# Mutating a nanobody at its interface with CutA

The target is the divalent-cation tolerance protein CutA from Verrucomicrobiae: MEEASDYSIVWVTAPDLKVAHDLVKEVLALHLAACAKIIPGIESHYWWQSQLESASECQIVFKTRKALMAALGEVIQAHHPYEVPECVSVAMQAGLPSYLQWIDQETDQSPTNA

The starting binder is a nanobody: EVQVVESGGGLVQPGGSLRLSCAASGFSFSSNNIYVAWYRQAPGNQHERVAIILPGGVAAYRDSVKGRFTISRDNAKNTGYLQMNSLKSEDTAVYYCATLWFDRGGGSTLNEYWGQGTQVTVSS

Modelled complex:
């Protein structure tokens, strides 16, 4: 395992699979992340306007470079249907060298030959 | 109809500066969904993204140019810019501007329009 301080895991909550797929498509098409995992069927519990609420939602997990987090966040902010969407990051501590290199390669790609 | 034209390339000594321009026509940057990106390609290499600026003004940079290059945009002029400072021989490449946006609707498609490229040569 190699130190991965230049890499981030970004968590985004979506209300359903359609929104999750659309957000993932947009982020990946711009190569602002190398991949995304969608975990359907999560149960969210949260305070909203002084009331405890709950919802069935989806969790998106992106892997990307630390340098791209602000750009990824702007895409989420612009396209997410929630007024206050969950979009938070966790720093990577370590990763397999070949996996980290793959993240670099996929986040440096350009859409070519359109 | 839709055109993207780069300018501002040239020959410069190491440590020098250049400002690249990306003039677009046939559509408007005033839309909140237009992304502007600069790519470069050295001989024998694939294109690599140098910088991208989002509609809201957030920018991201390739690590090797961070702190030396600045991407910006002027929506009123439909023009993007790449200010390149402290240039190094490894920055020698053809630089391409791309404008990107998503069509509205389910299953959004990324539209992309590229310029012809402008040569930047940093002589050592």
């Amino acid at each position: 395992m190699e130190e991965a301080s230049d890499y981030s895991i970004v968590w985004v909550t979506a209300p359903d699979l359609k929104v999750a797929h659309d957000l993932v498509k947009e982020v990946l098409a711009l190569h602002l992340a190398a991949c995304a995992k969608i975990i359907p069927g999560i149960e969210s519990h949260y305070w909203w306007q002084s009331q405890l609420e709950s919802a069935s939602e989806c969790q998106i997990v992106f892997k990307t470079r630390k340098a791209l987090m602000a750009a990824l966040g702007e895409v989420i902010q612009a396209h997410h249907p929630y007024e206050v969407p969950e979009c938070v990051s966790v720093a990577m501590q370590a990763g397999l060298p070949s996996y980290l290199q793959w993240i670099d390669q996929e986040t440096d790609q350009s859409p070519t030959n359109a | 109809e839709v055109q993207v034209v780069e300018s501002g390339g040239g020959l410069v000594q190491p440590g020098g500066s250049l400002r690249l321009s990306c003039a677009a026509s046939g559509f408007s940057f005033s839309s909140n969904n237009i992304y502007v990106a600069w790519y470069r390609q050295a001989p024998g290499n694939q294109h690599e993204r140098v910088a991208i600026i989002l509609p809201g003004g957030v920018a991201a940079y390739r690590d090797s140019v961070k702190g030396r290059f600045t991407i910006s945009r002027d929506n009123a002029k439909n023009t993007g810019y790449l200010q390149m400072n402290s240039l190094k021989s490894e920055d020698t490449a053809v630089y391409y501007c791309a404008t990107l946006w998503f069509d509205r609707g389910g299953g959004s498609t990324l539209n992309e329009y590229w310029g012809q490229g402008t040569q930047v040569t940093v002589s050592s």

The site on CutA combines a helical stretch from Asp22 to Leu30, another from Ala67 to His79, and a C-terminal segment around Pro111. In the starting design, the binder's CDR2 lies against target Ala70, Ala71 and Glu74, while CDR3 covers target Glu26, Ala29, Leu30 and Pro111. Tyr35 of CDR1 touches both helices, and the framework meets the C-terminal segment. Numbering is sequential along each chain and follows no antibody scheme.

All structures and outcomes here come from computational prediction, and no binding has been measured. Each step is compared with its parent, the best design up to that point.

## Step 1: F102Y

F102Y, in CDR3, gives a predicted loss and is discarded. The phenylalanine rests on target Glu26, Ala29 and Leu30, whereas tyrosine leaves Leu30 for Lys25. Binder Tyr35 gains a hydrogen bond to target Glu26, but this apparently does not repay the lost hydrophobic contact.

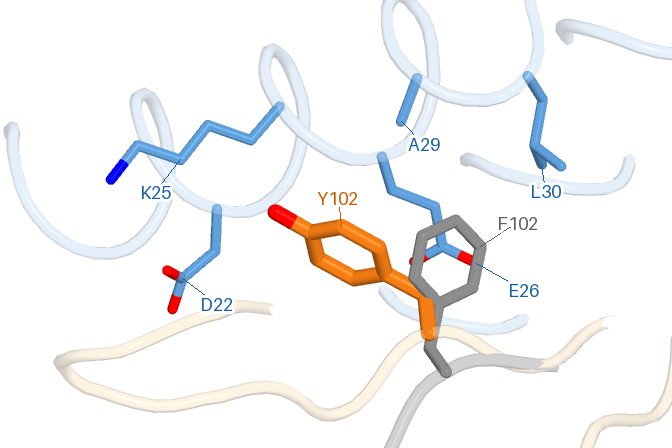
F102Y beside target Lys25, Glu26, Ala29 and Leu30, with the old side chain gray, the new one orange and target residues blue. Dashes in these pictures mark polar contacts in a single prediction; only those that persist from model to model count as bonds in the text.

## Step 2: G57D

G57D, in CDR2, leaves the prediction essentially unchanged, so the parent stays. Glycine and aspartate both only graze target Glu74. Binder Tyr35 loses its hydrogen bond to target His79 at no evident cost.

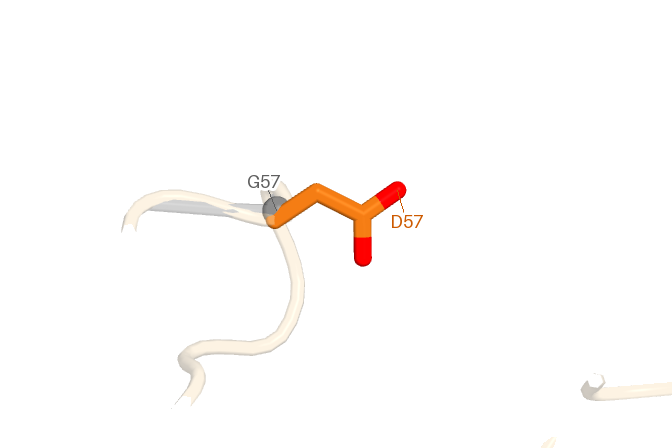
G57D, with no target residue near enough to draw.

## Step 3: V58T

V58T, in CDR2, brings a predicted gain and is carried forward. Threonine has much the same shape as valine and preserves both the packing on target Ala70, Ala71 and Glu74 and the backbone hydrogen bond to Glu74. Its hydroxyl adds a hydrogen bond to that glutamate, the likely source of the gain. Elsewhere, binder Ser108 settles against target Lys25.

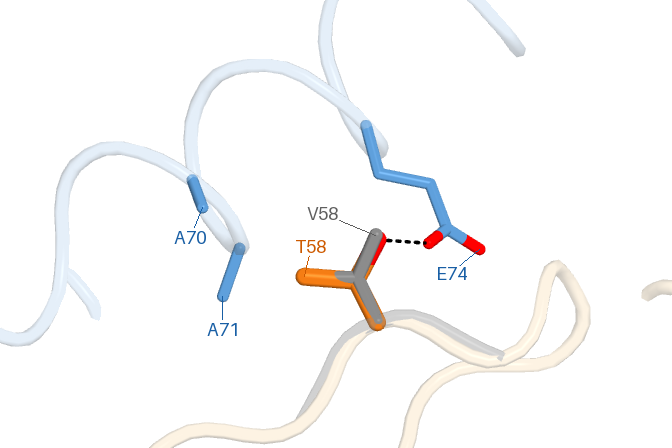
V58T beside target Ala70, Ala71 and Glu74.

## Step 4: L54V+G56K+F102W+L110T

L54V+G56K+F102W+L110T causes a large predicted loss and is set aside. In the parent, binder Leu54 and Gly56 meet the helix bearing target Glu74, while binder Phe102 and Leu110 cover target Ala29 and Leu30. The mutant cannot be placed reliably on CutA, so its contacts are unknown. Disturbing both patches together may be too much.

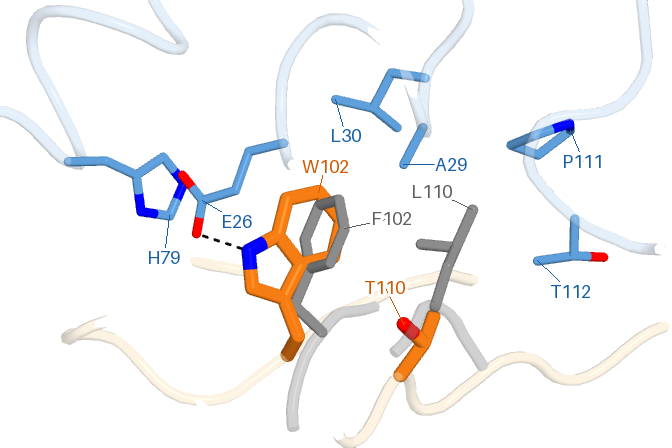
F102W+L110T near target Glu26, Ala29, Leu30 and Pro111.

## Step 5: S31R+N32L+R104Y+S108P

S31R+N32L+R104Y+S108P yields a predicted gain, and all four mutations enter the parent. In CDR3, Arg104 has no stable partner, but Tyr104 packs against and hydrogen-bonds to target Glu26 and His79. Binder Pro108 extends the serine's contact with target Lys25 to Asp22 and Glu26, and may also stiffen the loop. The CDR1 positions make no lasting contact before or after, so the CDR3 pair is the likelier cause, although no mutation is isolated.

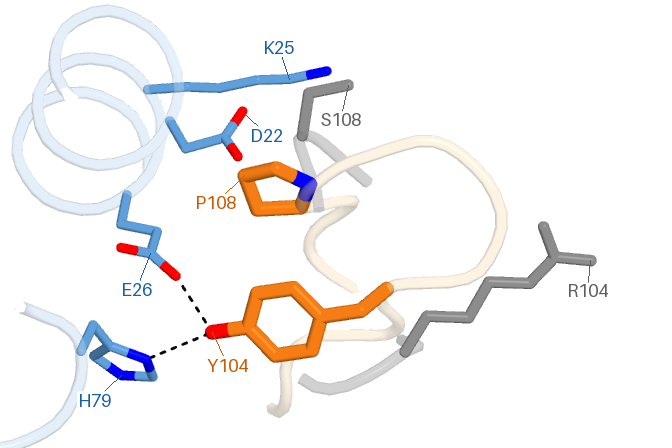
R104Y+S108P with target Asp22, Lys25, Glu26 and His79.

## Step 6: P55Y+G57D+T58H+A60E

A large predicted loss follows P55Y+G57D+T58H+A60E, and the parent stands. These CDR2 mutations replace Thr58, with its hydroxyl bond to target Glu74, and three residues that merely brush CutA. No trustworthy arrangement of the complex emerges. Added bulk and negative charge near the glutamate are plausible causes, though G57D alone is neutral in step 2.

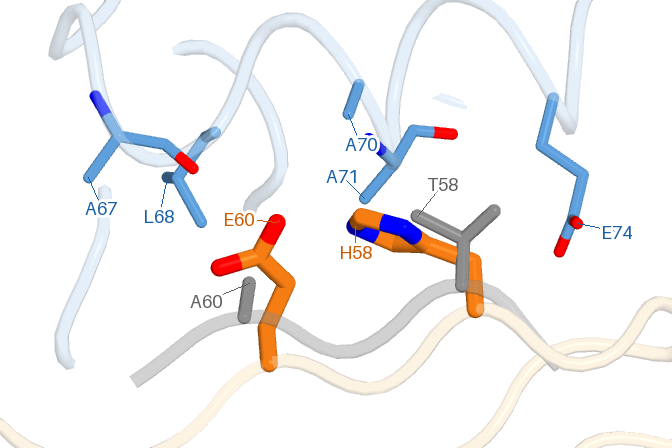
T58H+A60E near target Ala67, Leu68, Ala70, Ala71 and Glu74.

## Step 7: Y35F+G56R+T58I+L110I

Y35F+G56R+T58I+L110I produces a large predicted loss and is dropped. Binder Arg56 forms a salt bridge with target Glu74, but the hydrogen bonds from binder positions 56 and 58 to that residue disappear. Binder Phe35 cannot hydrogen-bond to target His79, and binder Ile110 keeps target Ala29 while losing Leu30 and Pro111. A new charge pair seems a poor exchange for these close contacts.

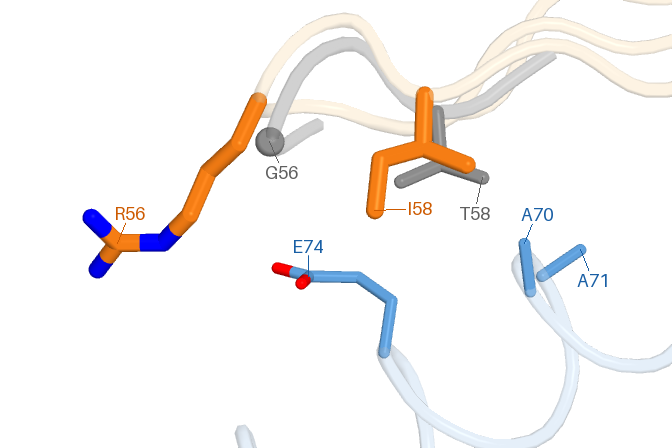
G56R+T58I beside target Ala70, Ala71 and Glu74.

## Step 8: Y35F+L54G+T58G+P108G

With Y35F+L54G+T58G+P108G the prediction is about level, and the parent is retained. The glycines give up packing on both helices, although binder Gly58 keeps its backbone hydrogen bond to target Glu74. Meanwhile, binder Phe35 lies against target Leu30, Glu74 and Val75, binder Asn33 reaches target Ala78 and His79, and binder Ile52 meets target Leu32. This repacking may offset the missing side chains.

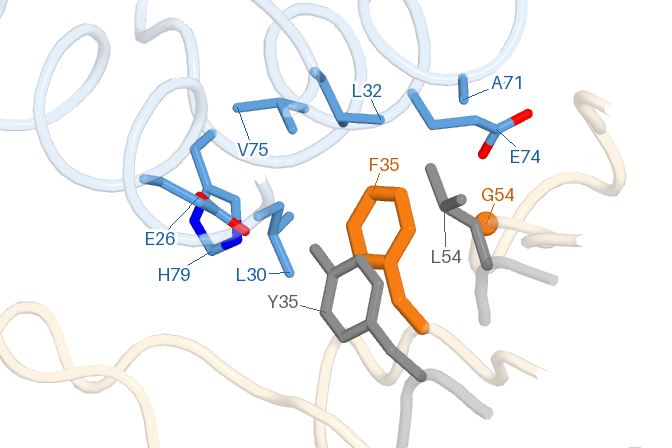
Y35F+L54G among target Leu30, Leu32, Ala71, Glu74, Val75 and His79.

## Step 9: G56K+G57R+T58R+A60F

G56K+G57R+T58R+A60F leads to a large predicted loss and is not kept. In CDR2, Arg58 forms a salt bridge with target Glu74 and Phe60 touches target Ala70 and Ala71, but binder Lys56 and Arg57 find no stable partner. The loop's original hydrogen bonds to Glu74 vanish, and binder Leu54 leaves target Ala71. Close fit appears to matter more here than opposite charge.

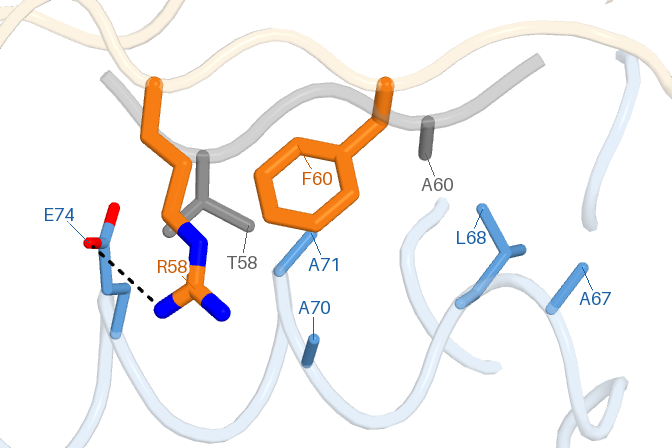
T58R+A60F near target Ala67, Leu68, Ala70, Ala71 and Glu74.

## Step 10: L54M+G56L+Y104R+P108S

For L54M+G56L+Y104R+P108S the result is a large predicted loss, leaving the parent in place. Binder Met54 and Leu56 preserve their predecessors' contacts, though neighbouring Thr58 loses target Ala71. In CDR3, Arg104 only skims target His79, without the tyrosine's hydrogen bonds, and Ser108 touches only target Lys25. These reversions probably contribute, but their effect cannot be separated from that of the CDR2 mutations.

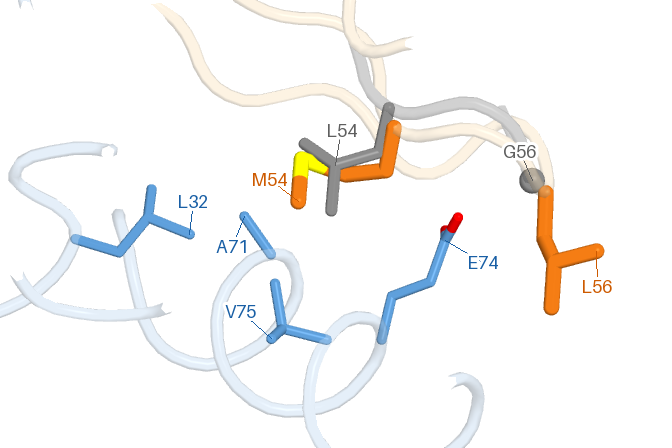
L54M+G56L with target Leu32, Ala71, Glu74 and Val75.

## Step 11: L54A

L54A, in CDR2, gives a predicted loss, so leucine remains. Alanine still touches target Glu74 but no longer reaches Ala71, and binder Leu110 slips off target Leu30. Leucine probably supplies useful hydrophobic packing in this parent. Glycine is tolerated here in step 8, perhaps because the accompanying mutations let the interface repack.

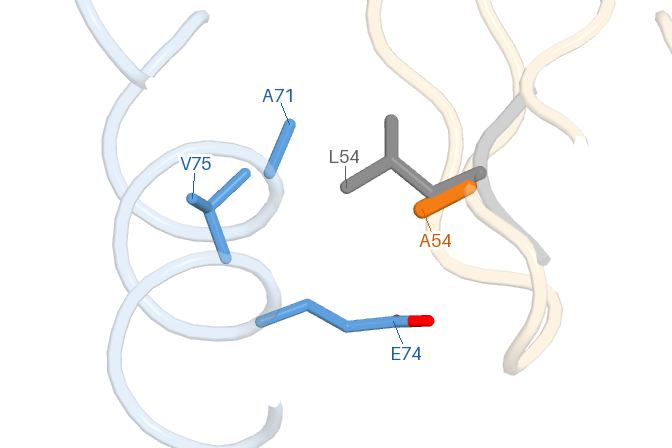
L54A beside target Ala71, Glu74 and Val75.

## Step 12: T58V+A59T+Y104R+P108S

T58V+A59T+Y104R+P108S registers a predicted loss and is discarded. Binder Val58 lacks the hydroxyl that bonds to target Glu74, and binder Arg104 lets go of target Glu26 and His79. Binder Ser108 trades the proline's broad packing for a hydrogen bond to Glu26, while position 59 stays out of steady contact. The loss is consistent with undoing the contacts acquired in steps 3 and 5.

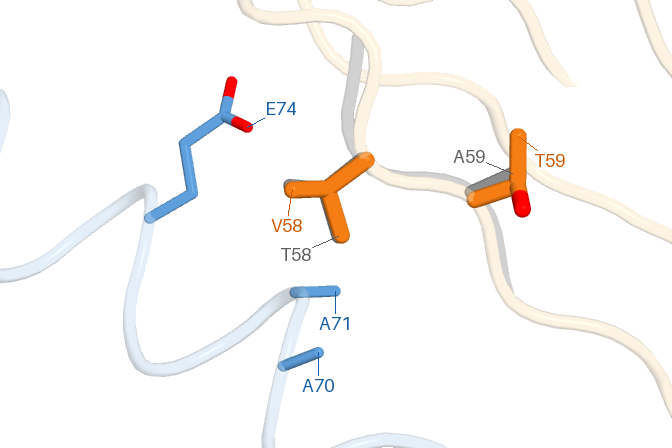
T58V+A59T near target Ala70, Ala71 and Glu74.

## Step 13: I34V+A59T+G105S+E112D

I34V+A59T+G105S+E112D produces a predicted gain and becomes the parent. Binder positions 34, 59 and 105, one in each CDR, have no steady contact in either form. In CDR3, Glu112 packs against and hydrogen-bonds to target Thr112, whereas the shorter aspartate just brushes target Pro111. Binder Asp63 also loses its salt bridge to target Arg65 and sits near the like-charged target Asp6. The contacts do not explain this gain.

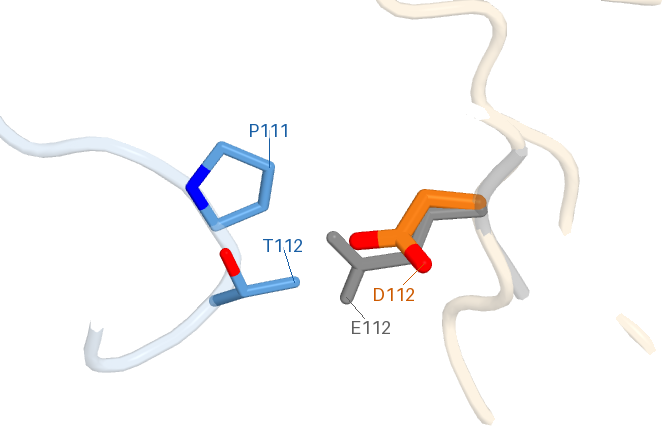
E112D beside target Pro111 and Thr112.

## Step 14: N33P

N33P, in CDR1, makes no appreciable predicted difference and is not adopted. Neither residue holds a contact with CutA, and the loop seems to accept proline's restricted backbone.

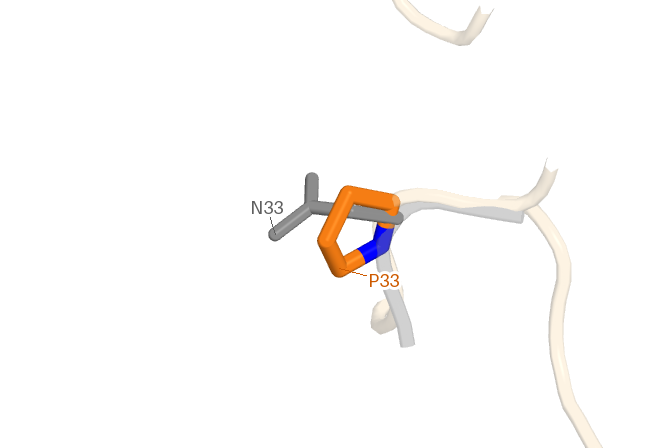
N33P, with no target residue within drawing distance.

## Step 15: P108K

P108K, in CDR3, brings a large predicted loss, and proline stays. Lysine makes a salt bridge with target Asp22 and still touches Glu26, but loses Lys25, while binder Tyr104 stops packing on Glu26. A long, positive side chain near target Lys25 may displace the loop. Lost rigidity alone is a weaker explanation, since glycine occupies this position in the neutral step 8.

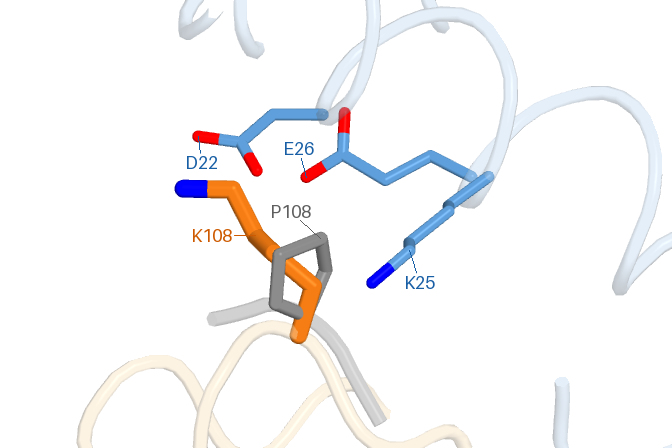
P108K with target Asp22, Lys25 and Glu26.

## Step 16: R31K+L32G+V36I+D112E

R31K+L32G+V36I+D112E is predicted to be roughly neutral, so the parent continues. The three CDR1 positions make no lasting contact before or after. Restoring binder Glu112 turns a light touch on target Pro111 into packing without evident benefit, suggesting that the length of this acidic side chain matters little.

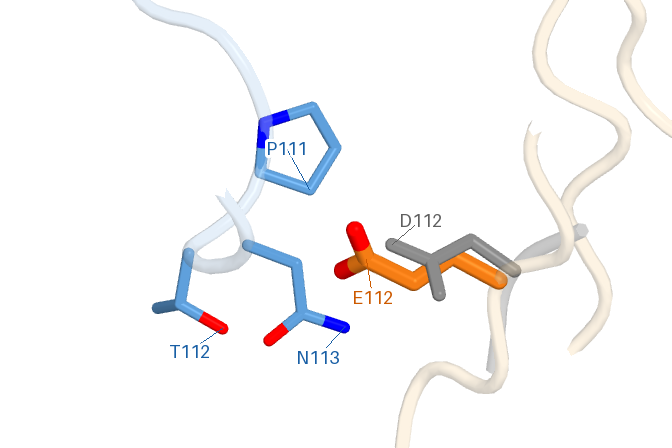
D112E near target Pro111, Thr112 and Asn113.

## Step 17: Y61M

Y61M, in CDR2, leaves the prediction about where it is and is not carried forward. Both side chains make only glancing contact with target Ala67, as expected of a tolerant position at the rim.

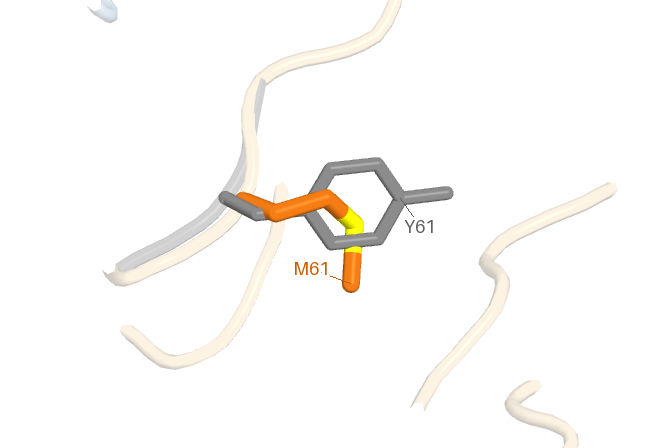
Y61M, with no target residue close enough to show.

## Step 18: P55Y+G57K+A60V+D112G

A predicted loss accompanies P55Y+G57K+A60V+D112G, and the parent is kept. Binder Tyr55 and Lys57 remain at the fringe of target Glu74, Val60 gains packing on target Leu68, and Gly112 loses the light touch on target Pro111. Elsewhere, binder Tyr35 leaves target Val75 and binder Trp114 leaves target Ser110. A small shift across the interface may outweigh the added contact.

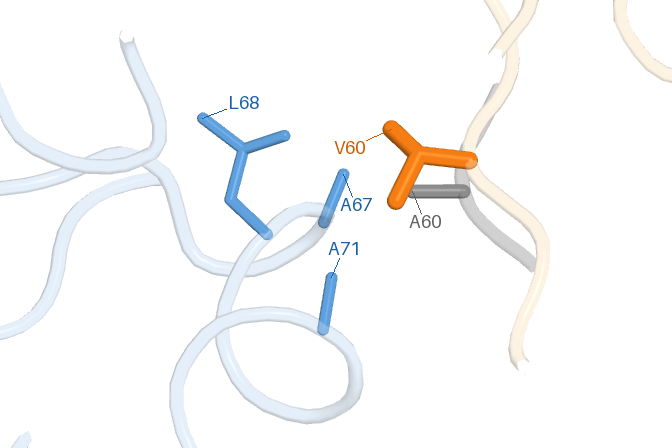
A60V beside target Ala67, Leu68 and Ala71.

## Step 19: G56H+G57R+T58R+Y104D

G56H+G57R+T58R+Y104D results in a large predicted loss and is dropped. It replaces binder Gly56 and Thr58, which hydrogen-bond to target Glu74, and puts an acid where binder Tyr104 meets target Glu26. The modelled complex is too uncertain to show new contacts, so crowding in CDR2 and charge repulsion in CDR3 remain conjectures.

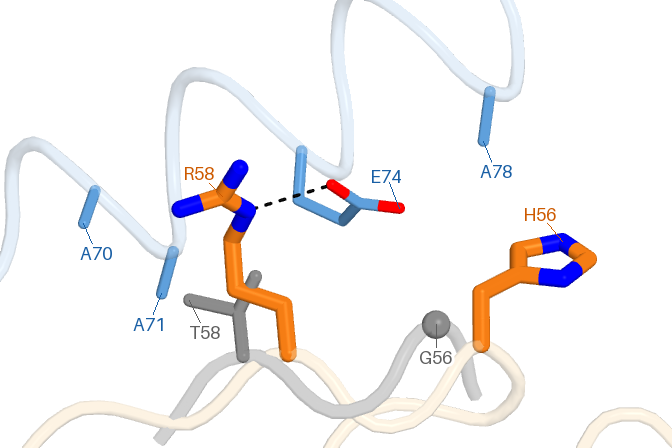
G56H+T58R near target Ala70, Ala71, Glu74 and Ala78.

## The resulting design

The best design comes from step 13. It carries S31R+N32L+I34V+V58T+A59T+R104Y+G105S+S108P+E112D and shows a large predicted gain over the start, with a confidently modelled interface.

Its sequence is: EVQVVESGGGLVQPGGSLRLSCAASGFSFSRLNVYVAWYRQAPGNQHERVAIILPGGTTAYRDSVKGRFTISRDNAKNTGYLQMNSLKSEDTAVYYCATLWFDYSGGPTLNDYWGQGTQVTVSS

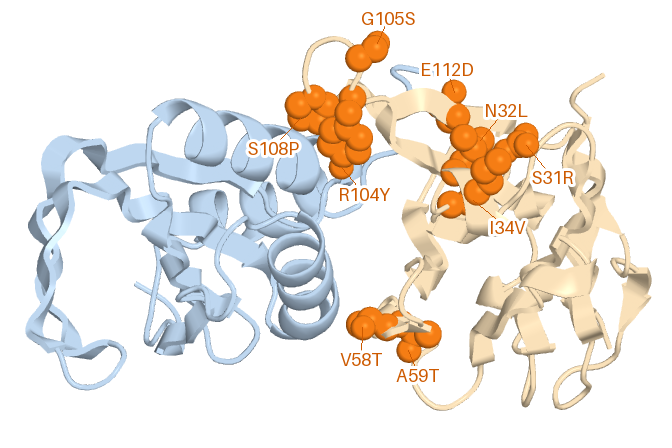
The final complex, with CutA pale blue, the binder pale orange and side chains that differ from the start as orange spheres.

## What the predictions favor against CutA

At target Ala70, Ala71 and Glu74, the predictions favor a compact CDR2 that offers hydrogen bonds. Binder Thr58 supplies a small side chain with a hydroxyl, Gly56 a backbone bond, and Leu54 hydrophobic packing. Single mutations support threonine over valine and leucine over alanine, though step 8 shows that neither is indispensable. Every replacement of Gly56 accompanies a large predicted loss, always alongside other mutations.

Along target Asp22 to Leu30, they favor rings and hydrophobic side chains in CDR3. Binder Phe102 and Leu110 cover target Ala29 and Leu30, with phenylalanine preferred to tyrosine. Binder Tyr104 links target Glu26 and His79, and the compact Pro108 lies against the helix, although these two are only introduced together.

The rest of the interface is largely inherited. Binder Tyr35 presents an aromatic ring to target Leu30 and Val75, and binder Tyr39, Leu100 and Trp114 gather around target Pro111. In the framework, Arg49 hydrogen-bonds to the target backbone and Arg62 pairs with target Asp108. Of these binder residues only Tyr35 is varied, so the others' importance is inferred from contacts alone.

The predictions disfavor loading CDR2 with bulky or charged residues, and replacing close-fitting residues with long basic ones simply because the target surface is acidic. Each new salt bridge to target Glu74 or Asp22 comes with the loss of existing hydrogen bonds or packing, and with a large predicted loss overall.